Target, an HTH iclR-type domain-containing protein from a Candidatus Aenigmatarchaeota archaeon: MPRKPDPEKIHKIIRALADNPQGLWVREIARVTGLDKSTVSIYLSRHLKDQIEQSFSVGGLVKVVRLKKR

Starting design, an 89-residue minibinder: MEEEELLEMDLSGFSPRTRRRWRRIRRLIREIRSLLREYPDPEVQKYRETFRQVVRWIRATGDRHLEGKIEALRILLRLVRRAVRRVEQ

The predicted pose of the binder on its target:
């Protein structure tokens, strides 16, 4: 079942992206934050969707995401 | 060319582990660039913009995430090689 987002996990992901404005691969977000890759993917797609954008991808396998600029 | 900065960077100040990772990155960049230069075919050339984007990302993020950079370049090289095989048939 989907859960309510954990504010601590949101903060960790946002901080990782803020520190890397050109973007991070989803796998590297997981490594930097200590979160599971699947958790990061869910948070990016469901809870942070409006705050992030895909910077680029390599063959659909490497997806680099970044914070949207206001 | 944007990749030239990475190819000409002085590595002597890095740890042995970091130097190895940068040398791997350089080899991958050179190989991808060589294929893009050798094969004018549109099937191969469509990866030129992706190559440019990967290089920009590598430059902008410094020596962070070097293993991820290596893997991204390996994936790109695999895609370019597949395109080359298709045009050589």
């Amino acid at each position: 079942m989907p859960r309510k987002p954990d504010p601590e996990k949101i903060h960790k992901i946002i901080r990782a992206l803020a520190d890397n404005p050109q973007g991070l691969w989803v796998r590297e977000i997981a490594r930097v934050t200590g979160l599971d890759k699947s958790t990061v993917s869910i948070y990016l797609s469901r809870h942070l969707k409006d705050q992030i954008e895909q910077s680029f991808s390599v063959g659909g396998l490497v997806k680099v995401v970044r914070l949207k600029k206001r | 060319m944007e990749e030239e900065e990475l190819l000409e960077m002085d590595l002597s100040g890095f740890s042995p582990r970091t130097r190895r990772r940068w040398r791997r990155i350089r080899r991958l960049i050179r190989e991808i660039r060589s294929l893009l230069r050798e094969y004018p075919d549109p099937e191969v050339q469509k990866y030129r913009e992706t190559f440019r984007q990967v290089v920009r990302w590598i430059r902008a993020t410094g020596d962070r995430h070097l293993e991820g950079k290596i893997e991204a370049l390996r994936i790109l090289l695999r895609l370019v090689r597949r395109a080359v095989r298709r045009v050589e048939q």

The site on the target combines a hydrophobic strand surface (Phe56, Val58, Leu61, Val62, Val64) with a more polar loop and helix, where Trp25 lies near Arg27 and Glu28. From binder helix 3, Thr50, Gln53, Val54 and Trp57 cover the strands, while Ala60 and Thr61 meet target Gln22. Arg64 and His65, in the binder's next loop, hydrogen-bond to target Asn20 and Glu28, respectively. Binder helix 4 pairs Glu71 with target Arg27 and sets Ala72, Ile75, Leu76 and Leu79 against the strands.

All structures and effects on binding are computed rather than measured, and reflect how a structure prediction model scores the interface. Each mutant is made from, and compared with, the working design, meaning the best so far.

## Mutant 1: A72R

A72R, in helix 4, lowers predicted affinity and is dropped. Binder Ala72 rests against target Val62, and the mutant cannot be placed reliably on the target. A long, charged side chain probably fits poorly in this close, nonpolar spot.

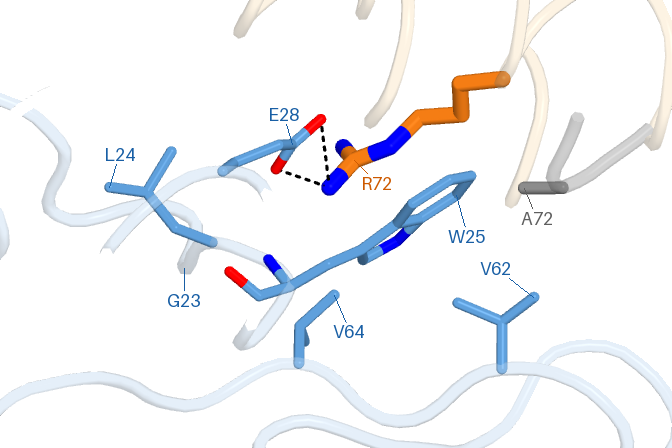
Binder mutation A72R, with the old side chain in gray, the new one in orange, and target residues including Trp25, Val62 and Val64 in blue. Throughout, dashed lines are the polar contacts of just the one model drawn; the discussion ignores those that don't recur across predictions.

## Mutant 2: G68F and L76Y

The helix 4 pair G68F and L76Y is predicted to bind worse. In the working design, Gly68 only grazes target Trp25 and Glu28, and Leu76 lies on target Val58. Aromatic rings may crowd this face, but the mutant's binding mode is uncertain and neither mutation is isolated.

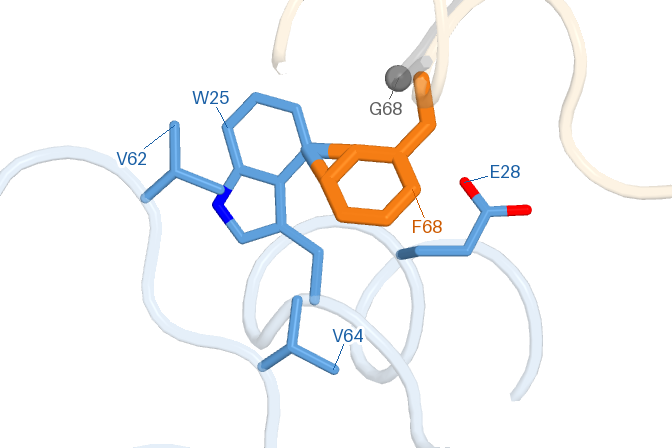
Binder mutation G68F with target Trp25, Glu28, Val62 and Val64.

## Mutant 3: R64H

With R64H, predicted affinity is essentially unchanged, and the starting design is retained. The binder's loop arginine hydrogen-bonds to target Asn20. No dependable structure shows what histidine does instead, although the result suggests that arginine is not essential here.

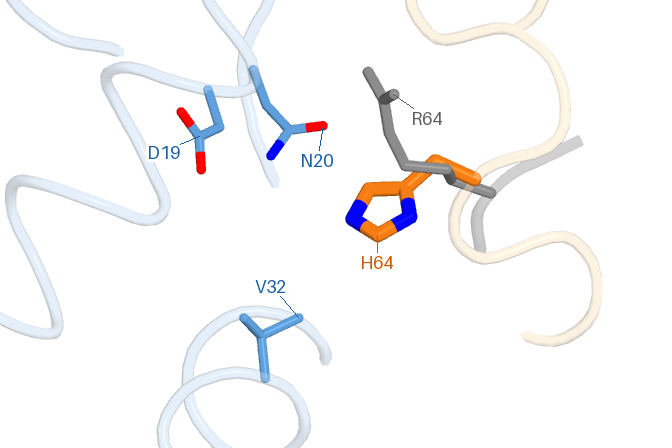
Binder mutation R64H with target Asp19, Asn20 and Val32.

## Mutant 4: I75W

I75W is inferior by the score. Binder Ile75 nestles against target Val58 and Leu61, a match of aliphatic side chains. The larger indole may not fit between the helix and the strands, though the mutant's placement is too uncertain to confirm this.

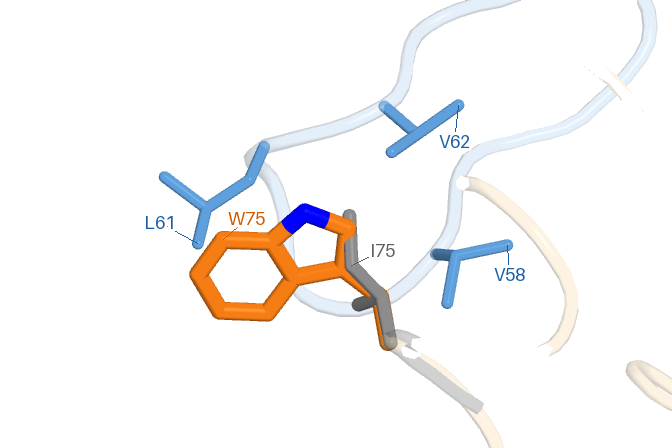
Binder mutation I75W with target Val58, Leu61 and Val62.

## Mutant 5: G68D

G68D greatly increases predicted affinity, and this mutant becomes the working design. Where glycine hardly reaches the target, Asp68 lies against Trp25 and Glu28 and forms salt bridges with target Arg27 and Arg31. These bridges appear to outweigh the nearby like charge of target Glu28.

Neighboring contacts also shift. Binder Lys69 gains a salt bridge to target Glu28, and binder Trp57 now touches target Trp25. Binder Glu71 exchanges its bridge to target Arg27 for simple packing, and binder His65 loses contact with target Leu24.

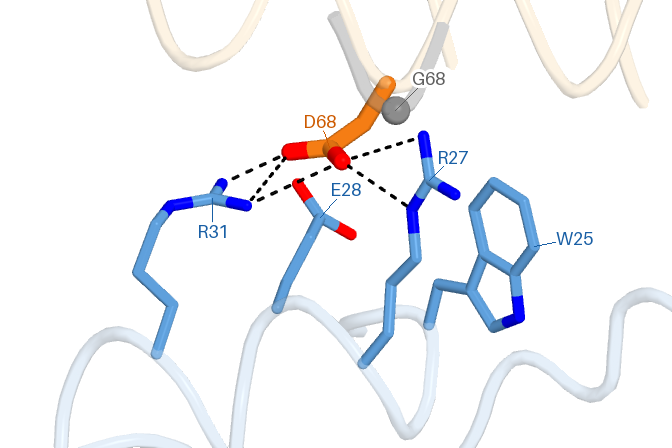
Binder mutation G68D with target Trp25, Arg27, Glu28 and Arg31.

## Mutant 6: Q53L and L76F

Predicted affinity decreases when Q53L and L76F are combined, so neither is kept. Binder Leu53 meets target Phe56 and binder Phe76 meets target Val58, just as their predecessors do, and binder Ala72 gains contact with target Trp25. These contacts do not explain the decrease.

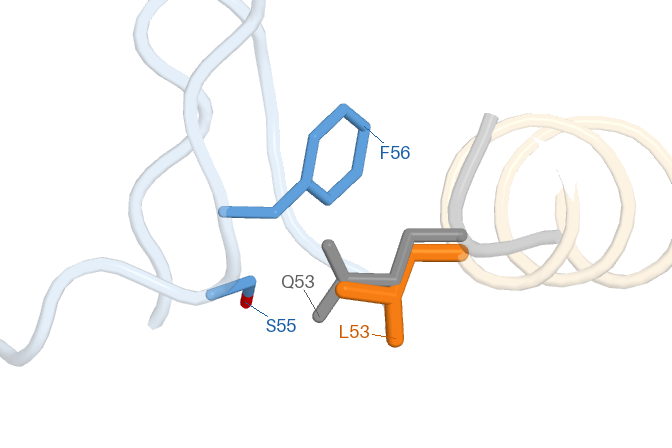
Binder mutation Q53L with target Ser55 and Phe56.

## Mutant 7: Q53V and L79F

Q53V with L79F is far inferior by the score. Binder Val53 stays on target Phe56, but Phe79 touches target Gly59 and Leu61, whereas Leu79 touches Val58. Binder Thr50 also leaves target Val58, and binder Glu71 leaves target Arg27. Poorer coverage of Val58 is a plausible cause, though the mutations cannot be judged separately.

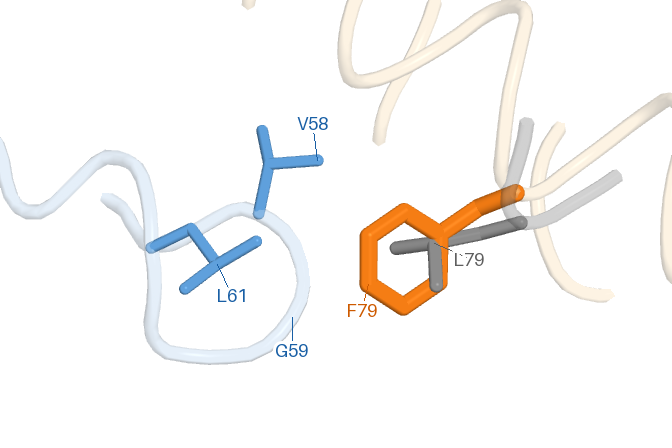
Binder mutation L79F with target Val58, Gly59 and Leu61.

## Mutant 8: D68T

The D68T mutant is predicted to bind much worse, and aspartate stays. Threonine still touches target Trp25 and hydrogen-bonds to Glu28, but the salt bridges to target Arg27 and Arg31 disappear. So do the contacts of binder Trp57, Lys69 and Glu71 with target Trp25, Glu28 and Arg27, respectively. New contacts from binder His65 to target Asn20 and Leu24 evidently do not compensate. The benefit at position 68 therefore seems to depend on negative charge more than on polarity alone.

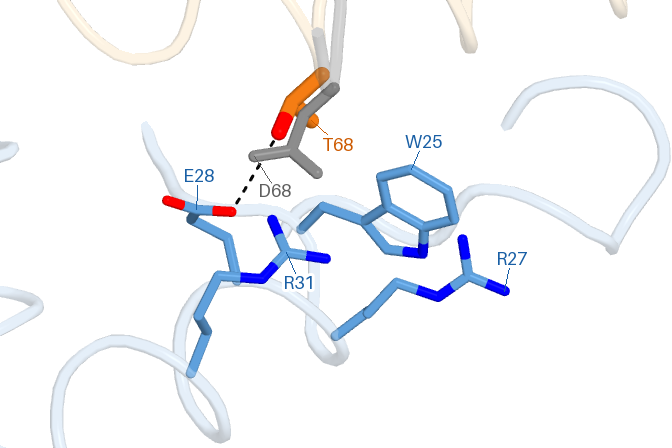
Binder mutation D68T with target Trp25, Arg27, Glu28 and Arg31.

## Mutant 9: Q53E and E71L

Together, Q53E and E71L give much lower predicted affinity. Binder Leu71 keeps the contact with target Trp25 but loses Arg27, while binder Glu53 remains on target Phe56. Removing an acid beside arginine could be costly, as could placing one against a nonpolar ring.

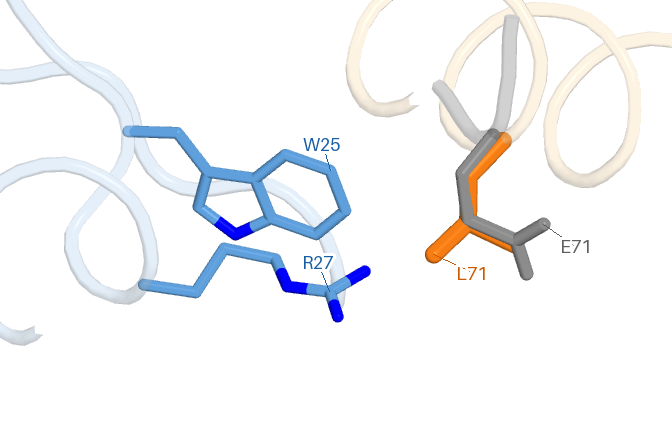
Binder mutation E71L with target Trp25 and Arg27.

## Mutant 10: V54A

Predicted affinity decreases sharply with V54A, in helix 3. Alanine still reaches target Phe56, but binder Trp57 loses contact with target Trp25. The valine methyl groups probably fill space against Phe56 and help to position Trp57 a helical turn away.

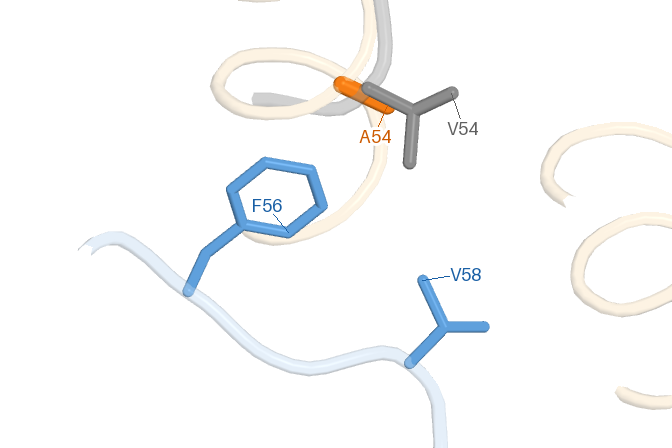
Binder mutation V54A with target Phe56 and Val58.

## Mutant 11: V54G and E67Q

The mutant carrying V54G and E67Q is predicted to bind far worse, and its position on the target is unresolved. Glycine removes the side chain that meets target Phe56 and may loosen helix 3. Binder Glu67 only brushes target Arg27, but the loss of its charge could also contribute.

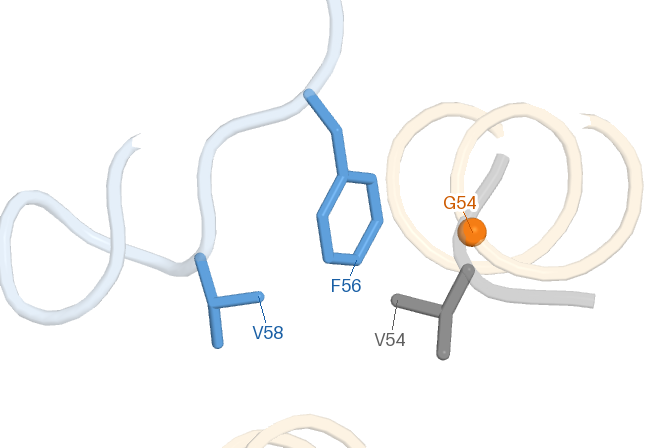
Binder mutation V54G with target Phe56 and Val58.

## Mutant 12: E71Q and A72L

By the score, E71Q plus A72L is markedly inferior. Binder Gln71 retains target Trp25 but not Arg27. Binder Leu72 reaches beyond target Val62 to Phe56 and Val58, and binder Leu79 gains target Leu61. However, binder Trp57 loses target Trp25 and Val64, and binder His65 loses its hydrogen bond to target Glu28. The larger leucine may gain contacts at its neighbors' expense, and the missing charge at position 71 may add to the cost.

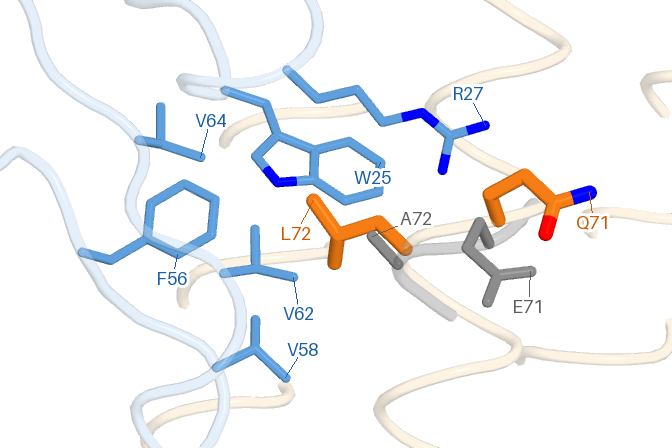
Binder mutations E71Q and A72L with target Trp25, Arg27, Phe56, Val58, Val62 and Val64.

## Mutant 13: T50F and H65W

Predicted affinity is far lower with T50F and H65W. In the working design, Thr50 touches target Val58, and His65 both rests on and hydrogen-bonds to target Glu28. Either bulky replacement could disturb that fit, but there is no trustworthy model of the complex to show how.

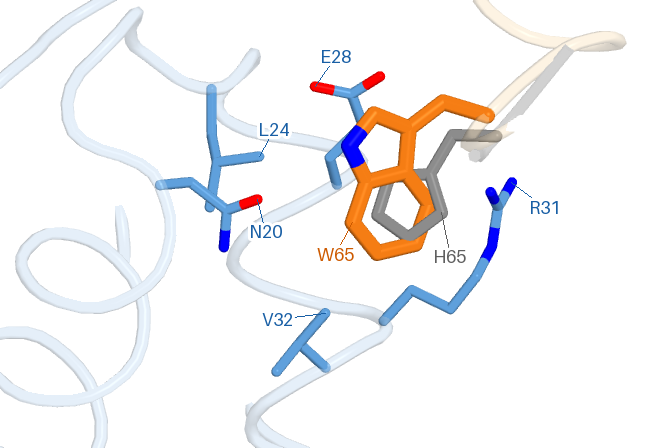
Binder mutation H65W with target Asn20, Leu24, Glu28, Arg31 and Val32.

## Mutant 14: Q53Y and A60Q

Q53Y and A60Q, both in helix 3, produce a large decrease in predicted affinity. Binder Gln53 and Ala60 sit against target Phe56 and Gln22, respectively. Both replacements are larger, so crowding is possible, although the new contacts cannot be assigned with confidence.

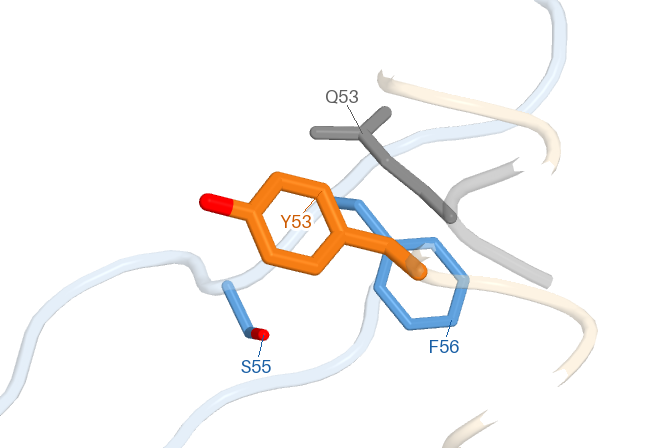
Binder mutation Q53Y with target Ser55 and Phe56.

## Mutant 15: M1S and E71D

M1S with E71D is superior by the score, and both join G68D in the working design. Like glutamate, binder Asp71 lies against target Trp25 and Arg27, but it also restores the salt bridge to Arg27. The shorter side chain may position its carboxylate more favorably. Neither methionine nor serine at binder position 1 makes a lasting target contact, so E71D is the likelier contributor, although it is not tested alone.

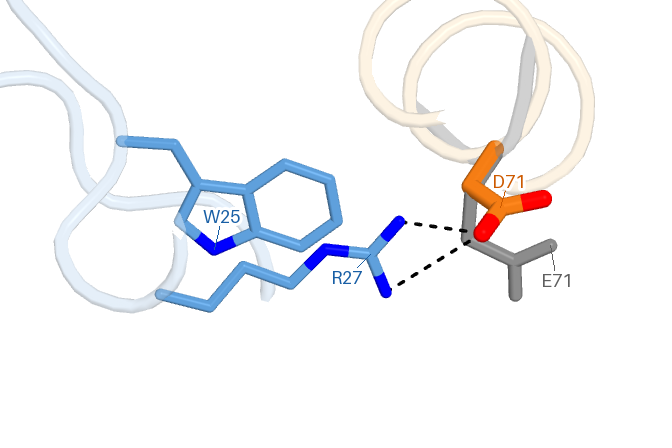
Binder mutation E71D with target Trp25 and Arg27.

## Mutant 16: V54Y

V54Y is predicted to bind much worse and is discarded. No reliable arrangement emerges for the mutant, but tyrosine is probably too large for the space valine fills beside target Phe56. Taken with V54A, this suggests a narrow size preference at binder position 54.

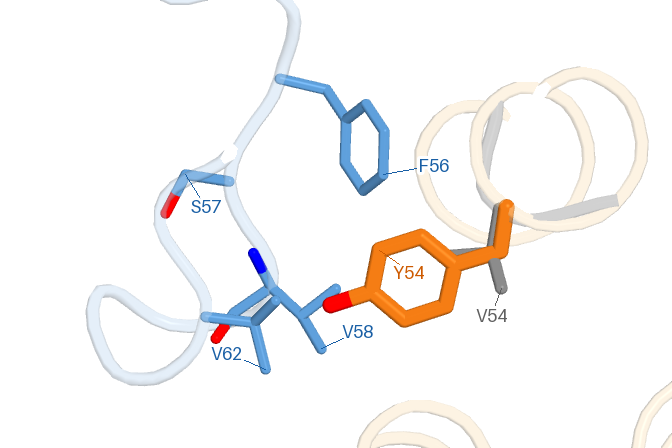
Binder mutation V54Y, laid onto the working design's pose, with target Phe56, Ser57, Val58 and Val62.

## Mutant 17: E67L and D71R

Combining E67L and D71R lowers predicted affinity substantially, and neither is retained. Binder Arg71 still touches target Trp25 and Arg27, but the salt bridge gives way to a close approach of positive charges. Binder Leu67 lacks even the marginal contact of Glu67 with Arg27. Repulsion and the loss of both acids plausibly account for the result.

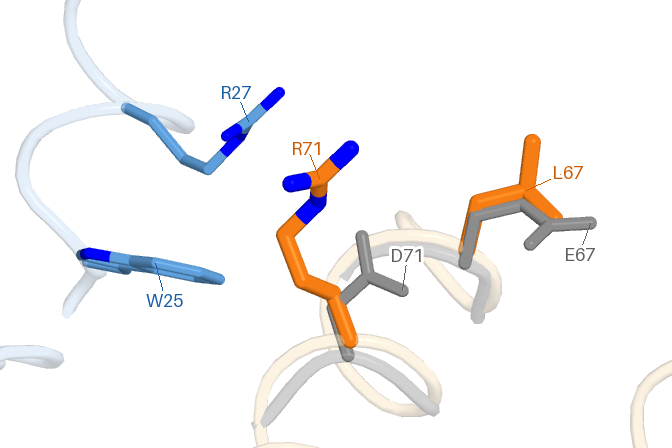
Binder mutations E67L and D71R with target Trp25 and Arg27.

## Final design and target preferences

The best design is mutant 15, which carries M1S, G68D and E71D. Its interface is modelled with confidence, and its predicted affinity is far higher than that of the starting design.

Final sequence: SEEEELLEMDLSGFSPRTRRRWRRIRRLIREIRSLLREYPDPEVQKYRETFRQVVRWIRATGDRHLEDKIDALRILLRLVRRAVRRVEQ

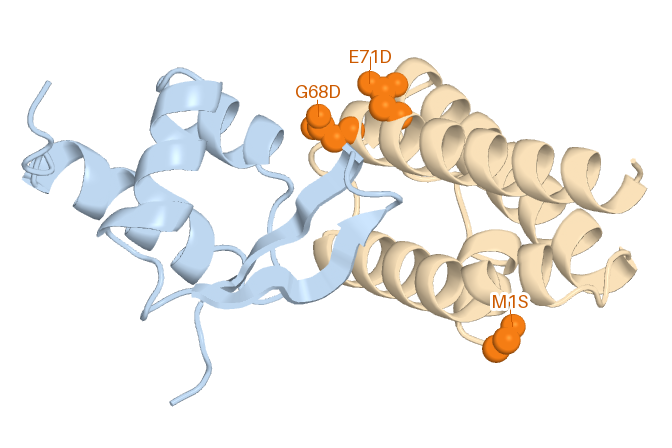
The whole final complex, with the target in pale blue, the binder in pale orange, and side chains that differ from the start as orange spheres.

The predictions favor short acidic side chains on helix 4, packed beside target Trp25 and facing target Arg27 and Arg31. The evidence is strongest for binder Asp68, while support for Asp71 comes from paired mutations. Binder His65 and Lys69 complement target Glu28, and binder position 64 appears to accept arginine or histidine.

Over the target's strands, the predictions favor the binder's original packing: medium-sized Val54 and aromatic Trp57 on target Phe56, small Ala72 and aliphatic Ile75 on target Val62, and Thr50, Leu76 and Leu79 around target Val58. Binder Gln53 is also retained, although its replacements are tested only in pairs. The predictions disfavor neutralizing position 68, shrinking or greatly enlarging Val54, and introducing arginine at 72 or tryptophan at 75. Less directly, they argue against a neutral or positive residue at 71 and against added aromatic bulk elsewhere on the binding face.